Mutations in a minibinder against a Paenibacillaceae thioredoxin-like protein

The target was a thioredoxin-like fold domain-containing protein from Paenibacillaceae, possibly a single domain of it.

Target sequence: MLIEVVTAGPGCSICEKALKAVSQVALEYPQIETQELHVVDQFERLQELGIFSAGAILINRKVEFTSLPSLSKLRERVQDLLNT

Starting binder, 94 residues: EEDIKDIKIKYEKKVDDDGVVYYRADVKFKDSNGNKYTVHMKLKDGKFRIVLIDENNNRLYRVEFEVSDSKREKLFSEDFIRRMIRVMLRIVRR

Computed backbone of the complex, before any changes:
């Protein structure tokens, strides 16, 4: 499972919260890999997906959250995807 | 690059009434068919806005996103401007 977090660069508090939440969930499941998608470096991909917000989360290359979810919502969605 | 001809970039550093520095660019170019376009770019308060406009003043594409001010040089570089134009035209022409 790949979890990708949209980031806006240094000093982004929403990005830090998203990365912390994803890191906590990734510790629970060894098959989870995580990656940052910077809005400038990944501009083309993000525009084609219609993503405009730092803290957005993709799971297995699909948009799951367009903005920062709660840790419980993130964990619940990850558990659902792992059980299918 | 094949769809971007005669590109001209006018870059400006500005100061608003409250003394806040911000940045703008007006970009004019033609596609391979000779159609003319304008791109308006603005970076202010960590928000970057792009608008693509055709020769009839129709807004073809608009996006705004938050970005670190440390990315200013990249955002206004000709290379990144060409990347933005290519993806915007691809989306509009689907």

The target's site comprised loop residues Ala8, Gly9, Pro10, Cys12, Val39, Val40, Phe52 and Ala54, strand residue His38, and helical residues Asp41, Phe43, Glu44, Gln47 and Glu48. The binder met it mainly with strand 5, the following loop, and helices 1 and 2.

All structures and changes in binding were predicted, and none was measured. Each candidate carried mutations in the binder and was compared with the reference, the best design up to that point.

1. E64Q, K74R and R83Q together were inferior by the score. In helix 2, Arg83 had hydrogen-bonded to the backbone of target Val40 and Asp41 and formed a salt bridge with Glu44, which the shorter, neutral Gln83 only grazed. Binder Arg74 kept the lysine's contacts, and position 64 remained marginal. The lost arginine bonds were a plausible cause, though not an isolated one.

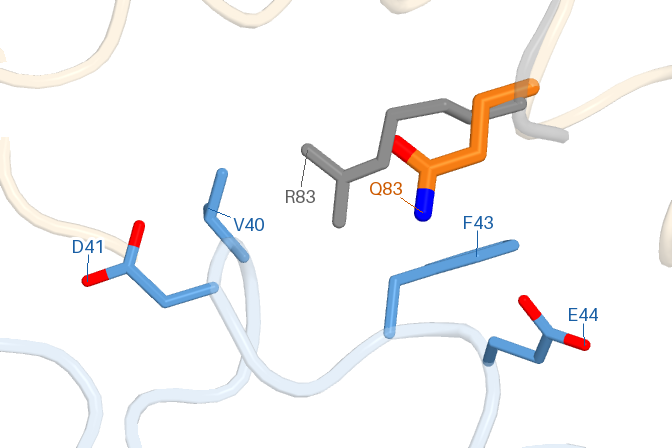
R83Q beside target Val40, Asp41, Phe43 and Glu44, with the old side chain gray, the new one orange and target residues blue. Dashes in these pictures mark polar contacts in a single prediction; the text follows the consensus of the predictions, so the two can differ.

2. M84L came out level in the prediction and was not kept. Leucine, like methionine, rested against target Phe43 from helix 2, suggesting that either aliphatic side chain suited the ring. Binder Lys74 lost its salt bridge to target Asp41 at no evident cost.

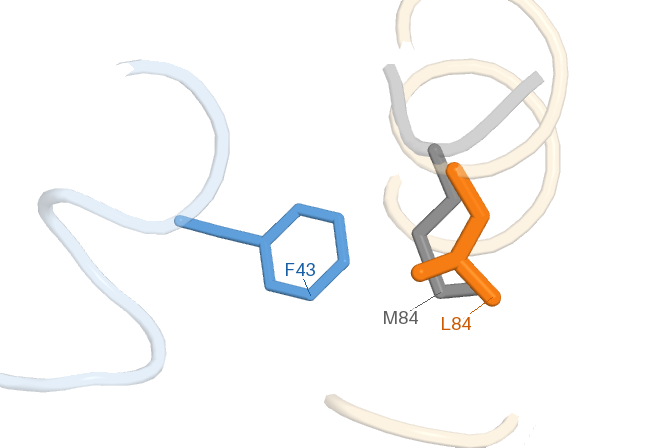
M84L beside target Phe43.

3. V63T, L75Y and R83K underperformed by a wide margin in silico. The complex could not be modelled reliably, leaving the new contacts unknown. Tyrosine added bulk where Leu75 had touched target Val40, and lysine retained the charge of Arg83 without its branched hydrogen-bonding group. No single mutation could be blamed.

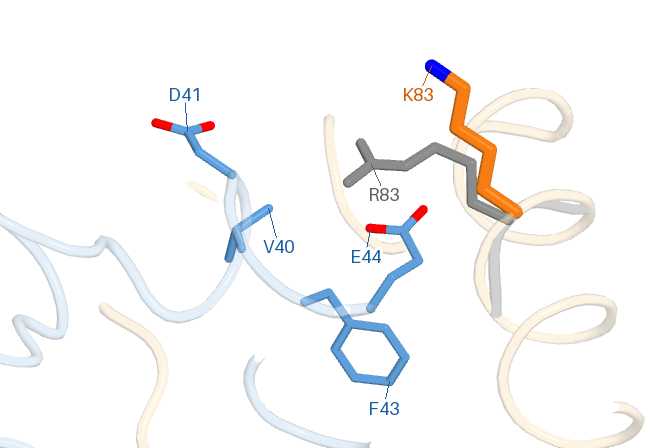
R83K overlaid on the earlier design's pose, with target Val40, Asp41, Phe43 and Glu44.

4. F65L, K71H and M84W were computed to be strongly unfavorable, and the binder's placement was uncertain. Phe65 had covered target Val39 and Phe43, Lys71 had touched His38 and Val40, and Met84 had also met Phe43. Shrinking one neighbor of that ring while enlarging another may have spoiled the fit.

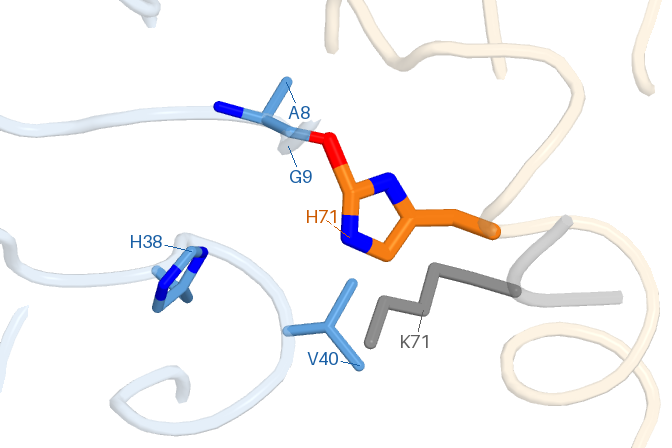
K71H near target Ala8, Gly9, His38 and Val40.

5. V63T alone came out ahead in the prediction and became the reference. On strand 5, valine had lain against target Gln47 and Phe52. Threonine gave up the Phe52 contact but stayed against Gln47 and hydrogen-bonded to it. A hydroxyl on a similarly shaped, strand-friendly side chain probably suited that amide better. The result also suggested that V63T alone had not caused the setback in candidate 3.

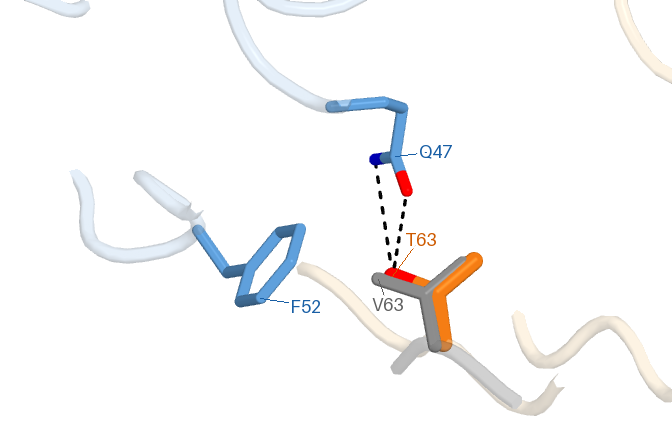
V63T beside target Gln47 and Phe52.

6. K71F, F80G and R83V were far inferior by the score, with no dependable model of the complex. Glycine removed the helix 2 ring that had covered target Val40 and Phe43, and could also have loosened the helix. Valine could not reproduce the polar bonds of Arg83. These effects could not be separated from that of the new ring at binder position 71.

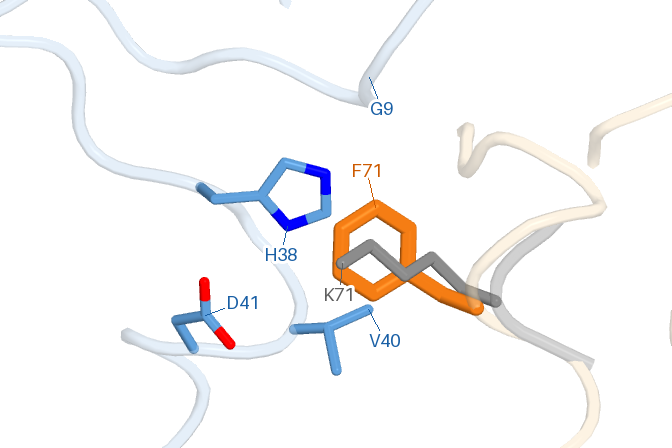
K71F near target Gly9, His38, Val40 and Asp41.

7. K71L outperformed the reference in silico and replaced it. The loop lysine had touched target His38 and Val40, whereas leucine touched only His38. Nearby, binder Glu66 gained a hydrogen bond to the backbone of target Ala54 and binder Ser68 reached target Pro10, although binder Val67 left target Val39. The benefit may have come from the loop settling differently around an uncharged side chain.

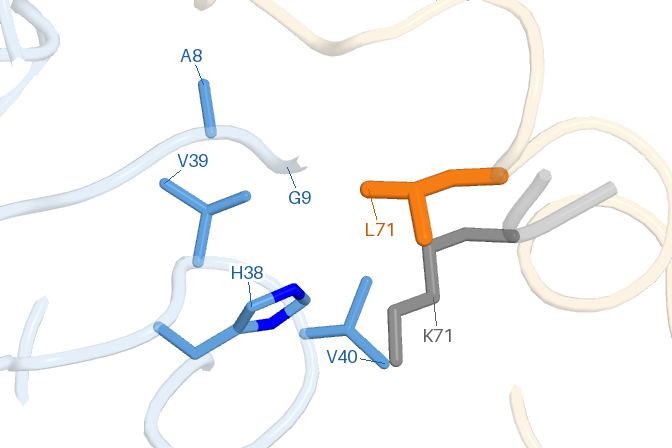
K71L near target Ala8, Gly9, His38, Val39 and Val40.

8. R83E fell far behind in the prediction. Arginine's hydrogen bond to the target Val40 backbone and its salt bridge to Glu44 both vanished, and glutamate made no lasting contact. It could not donate that hydrogen bond and was probably repelled by the acidic surface. Binder Arg90 picked up target Glu44, which evidently did not compensate.

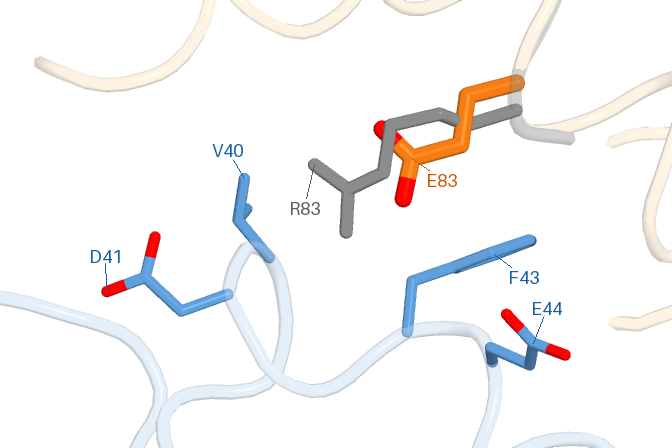
R83E near target Val40, Asp41, Phe43 and Glu44.

9. I50F, F65M and R94M were computed to be about neutral and were set aside. Phe50, on strand 4, touched target Phe43 as isoleucine had. Met65 held target Val39 and Phe43 but not Phe52, and Met94 gave up the terminal arginine's salt bridge to target Glu48. Binder Thr63 also lost target Gln47, while a new backbone hydrogen bond between binder Glu66 and target Phe52 may have offset the losses.

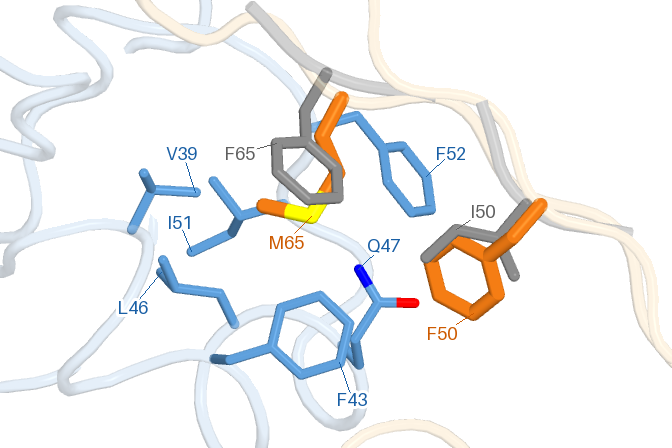
F65M and I50F near target Val39, Phe43, Gln47 and Phe52.

10. S70V left the score essentially unchanged and was not adopted. The loop serine had only brushed target Pro10, and valine sat more fully against it. This added nonpolar contact brought no clear predicted benefit.

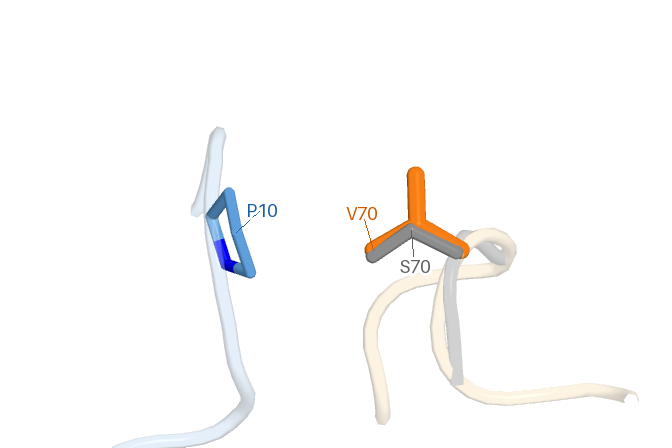
S70V beside target Pro10.

11. F65M alone performed on a par with the reference in silico, so phenylalanine stayed. Methionine again kept target Val39 and Phe43 and lost Phe52, while binder Val67 and Leu71 regained target Val39 and Val40, respectively. A long, flexible hydrophobic side chain apparently could stand in for the ring.

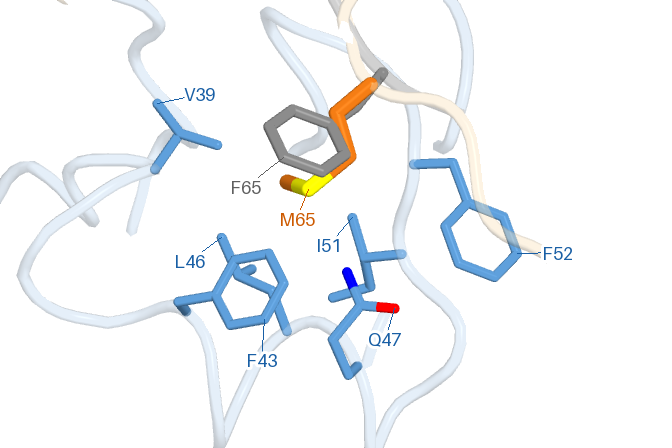
F65M near target Val39, Phe43, Gln47 and Phe52.

12. F65I, E66Y and R90L were computed to be unfavorable. Ile65 reached target Val39 and Phe52 but, unlike methionine, missed Phe43. Tyr66 exchanged the hydrogen bond to the target Ala54 backbone for glancing contacts, and Leu90 lost the helix 2 salt bridge to target Glu48. Any of these losses could have contributed.

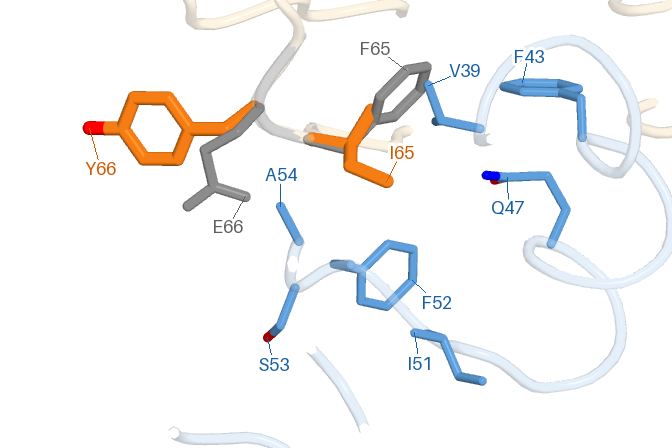
F65I and E66Y near target Val39, Phe43, Phe52 and Ala54.

13. S68M tied with the reference in the prediction and was not carried forward. Methionine lost serine's contact and hydrogen bond with target Pro10 but spread along Ala8, Gly9, Gly11 and Cys12. The backbone-to-backbone hydrogen bond with target Ala8 survived, which may explain why such different side chains served equally in this loop.

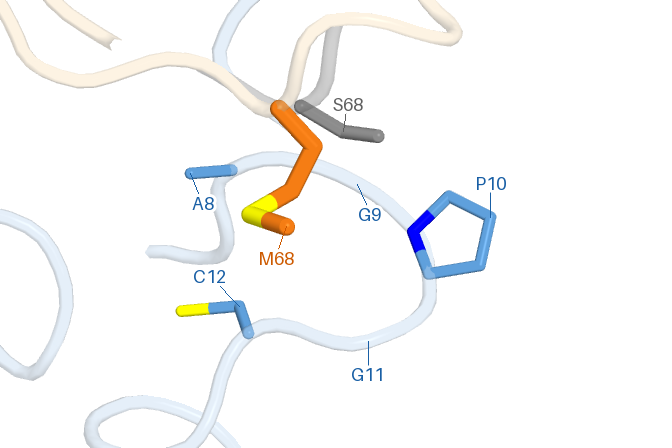
S68M beside target Ala8, Gly9, Pro10, Gly11 and Cys12.

14. V21T, G46N and I85A were superior by the score and together gave the new reference. These positions, in strand 2, a loop and helix 2, had no persistent target contact before or after. Binder Val67 returned to target Val39, while Glu66 lost its hydrogen bond to target Ala54 and Leu71 left target His38. The contacts did not explain the gain, which may have arisen within the binder's fold.

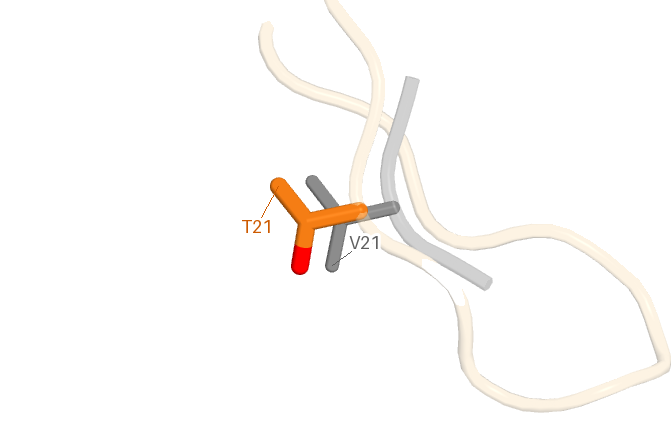
V21T, with no target residue close enough to be drawn.

15. R94Y underperformed severely in silico, and no trustworthy binding arrangement emerged. The terminal arginine had by then only skimmed target Glu48, and methionine had been tolerated there in candidate 9. Charge loss alone therefore seemed an unlikely cause, and the contacts offered no other.

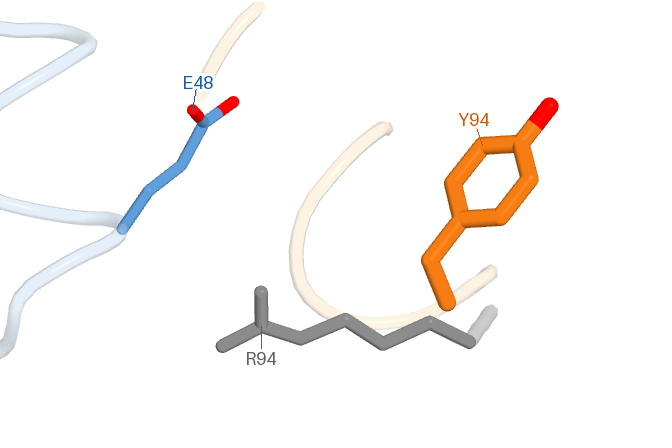
R94Y overlaid on the earlier design's pose, with target Glu48.

16. S70L came out far behind in the prediction, with the binder's position unresolved. Serine had made only slight contact with target Pro10. Since valine had been neutral on an earlier reference, leucine's greater reach may have disturbed the loop.

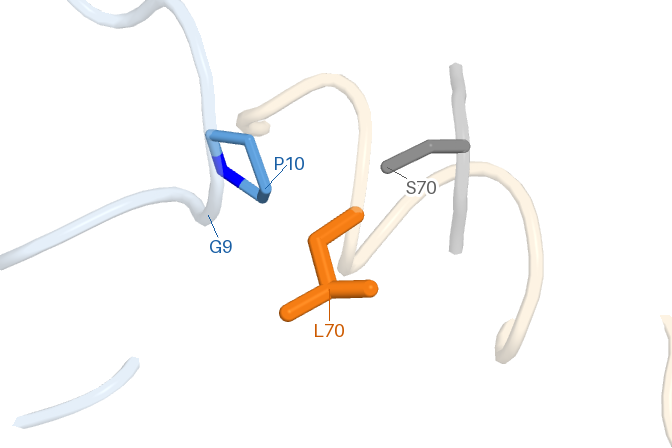
S70L overlaid on the earlier design's pose, with target Gly9 and Pro10.

17. K42I, E66F and S70L were computed to be highly unfavorable. Binder position 42, on strand 3, stayed off the target. Glu66 had rested on target Ala54, whereas Phe66 merely grazed Ala8. Leu70 did sit against target Pro10 here, so an outright clash was doubtful, but its poor showing alone meant that Phe66 could not be singled out.

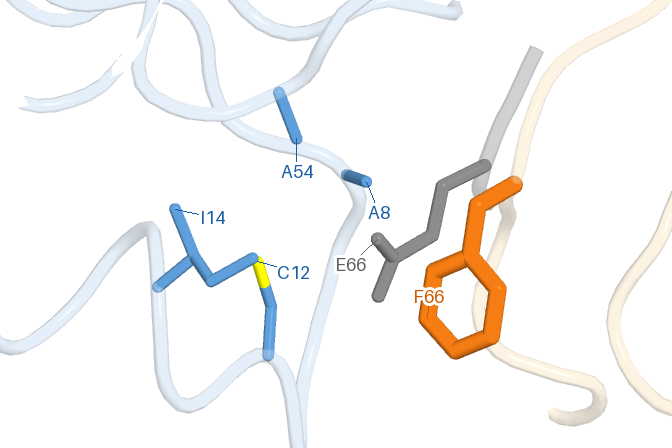
E66F near target Ala8, Cys12, Ile14 and Ala54.

18. L75K was greatly inferior by the score and gave no reliable docked structure. The helix 1 leucine had been only lightly in contact with target Val40, too little to explain the drop. As tyrosine there had also accompanied a large loss, leucine may have been supporting the binder's own packing.

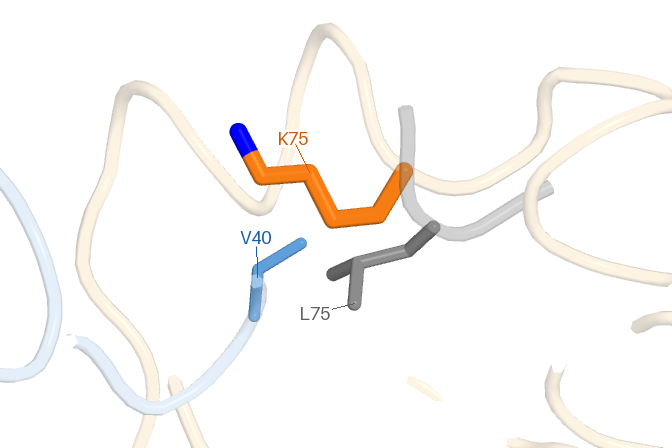
L75K overlaid on the earlier design's pose, with target Val40.

Candidate 14 was the best design overall, carrying V21T, G46N, V63T, K71L and I85A. It came out far ahead of the start in the prediction, with a confidently modelled interface.

Final binder: EEDIKDIKIKYEKKVDDDGVTYYRADVKFKDSNGNKYTVHMKLKDNKFRIVLIDENNNRLYRTEFEVSDSLREKLFSEDFIRRMARVMLRIVRR

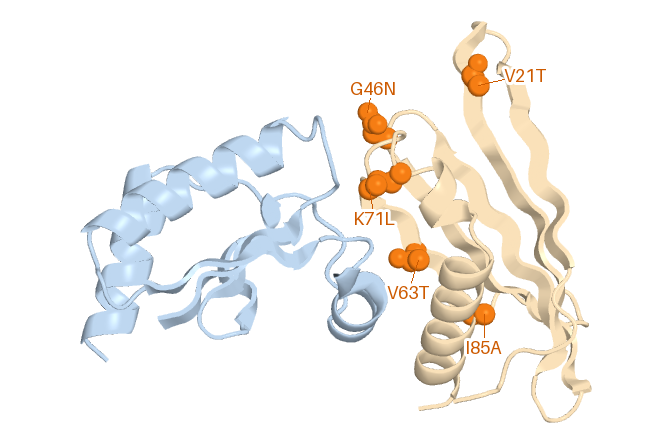
The final complex, with the target pale blue, the binder pale orange and side chains that differ from the start as orange spheres.

For this target, the predictions favored hydrophobic cover over Val39, Val40 and Phe43, supplied by binder Ile50, Phe65, Val67, Phe80, Met84 and Val87. Methionine at 65 or leucine at 84 served about equally. Around that patch they favored matched polar partners: binder Arg83 for target Glu44 and the Val40 backbone, and binder Thr63, alongside Tyr61, for target Gln47. The best design also paired its Arg90 with target Glu48 and its residue 68 backbone with target Ala8, and leucine was preferred to lysine at binder position 71.

The predictions argued against replacing binder Arg83, especially with an acid, and against leucine at 70, lysine at 75 and tyrosine at 94. Aromatic residues at 66 and glycine at 80 were also suspect, though tested only in combinations. Extra nonpolar contact with the target's Pro10 loop brought no computed advantage.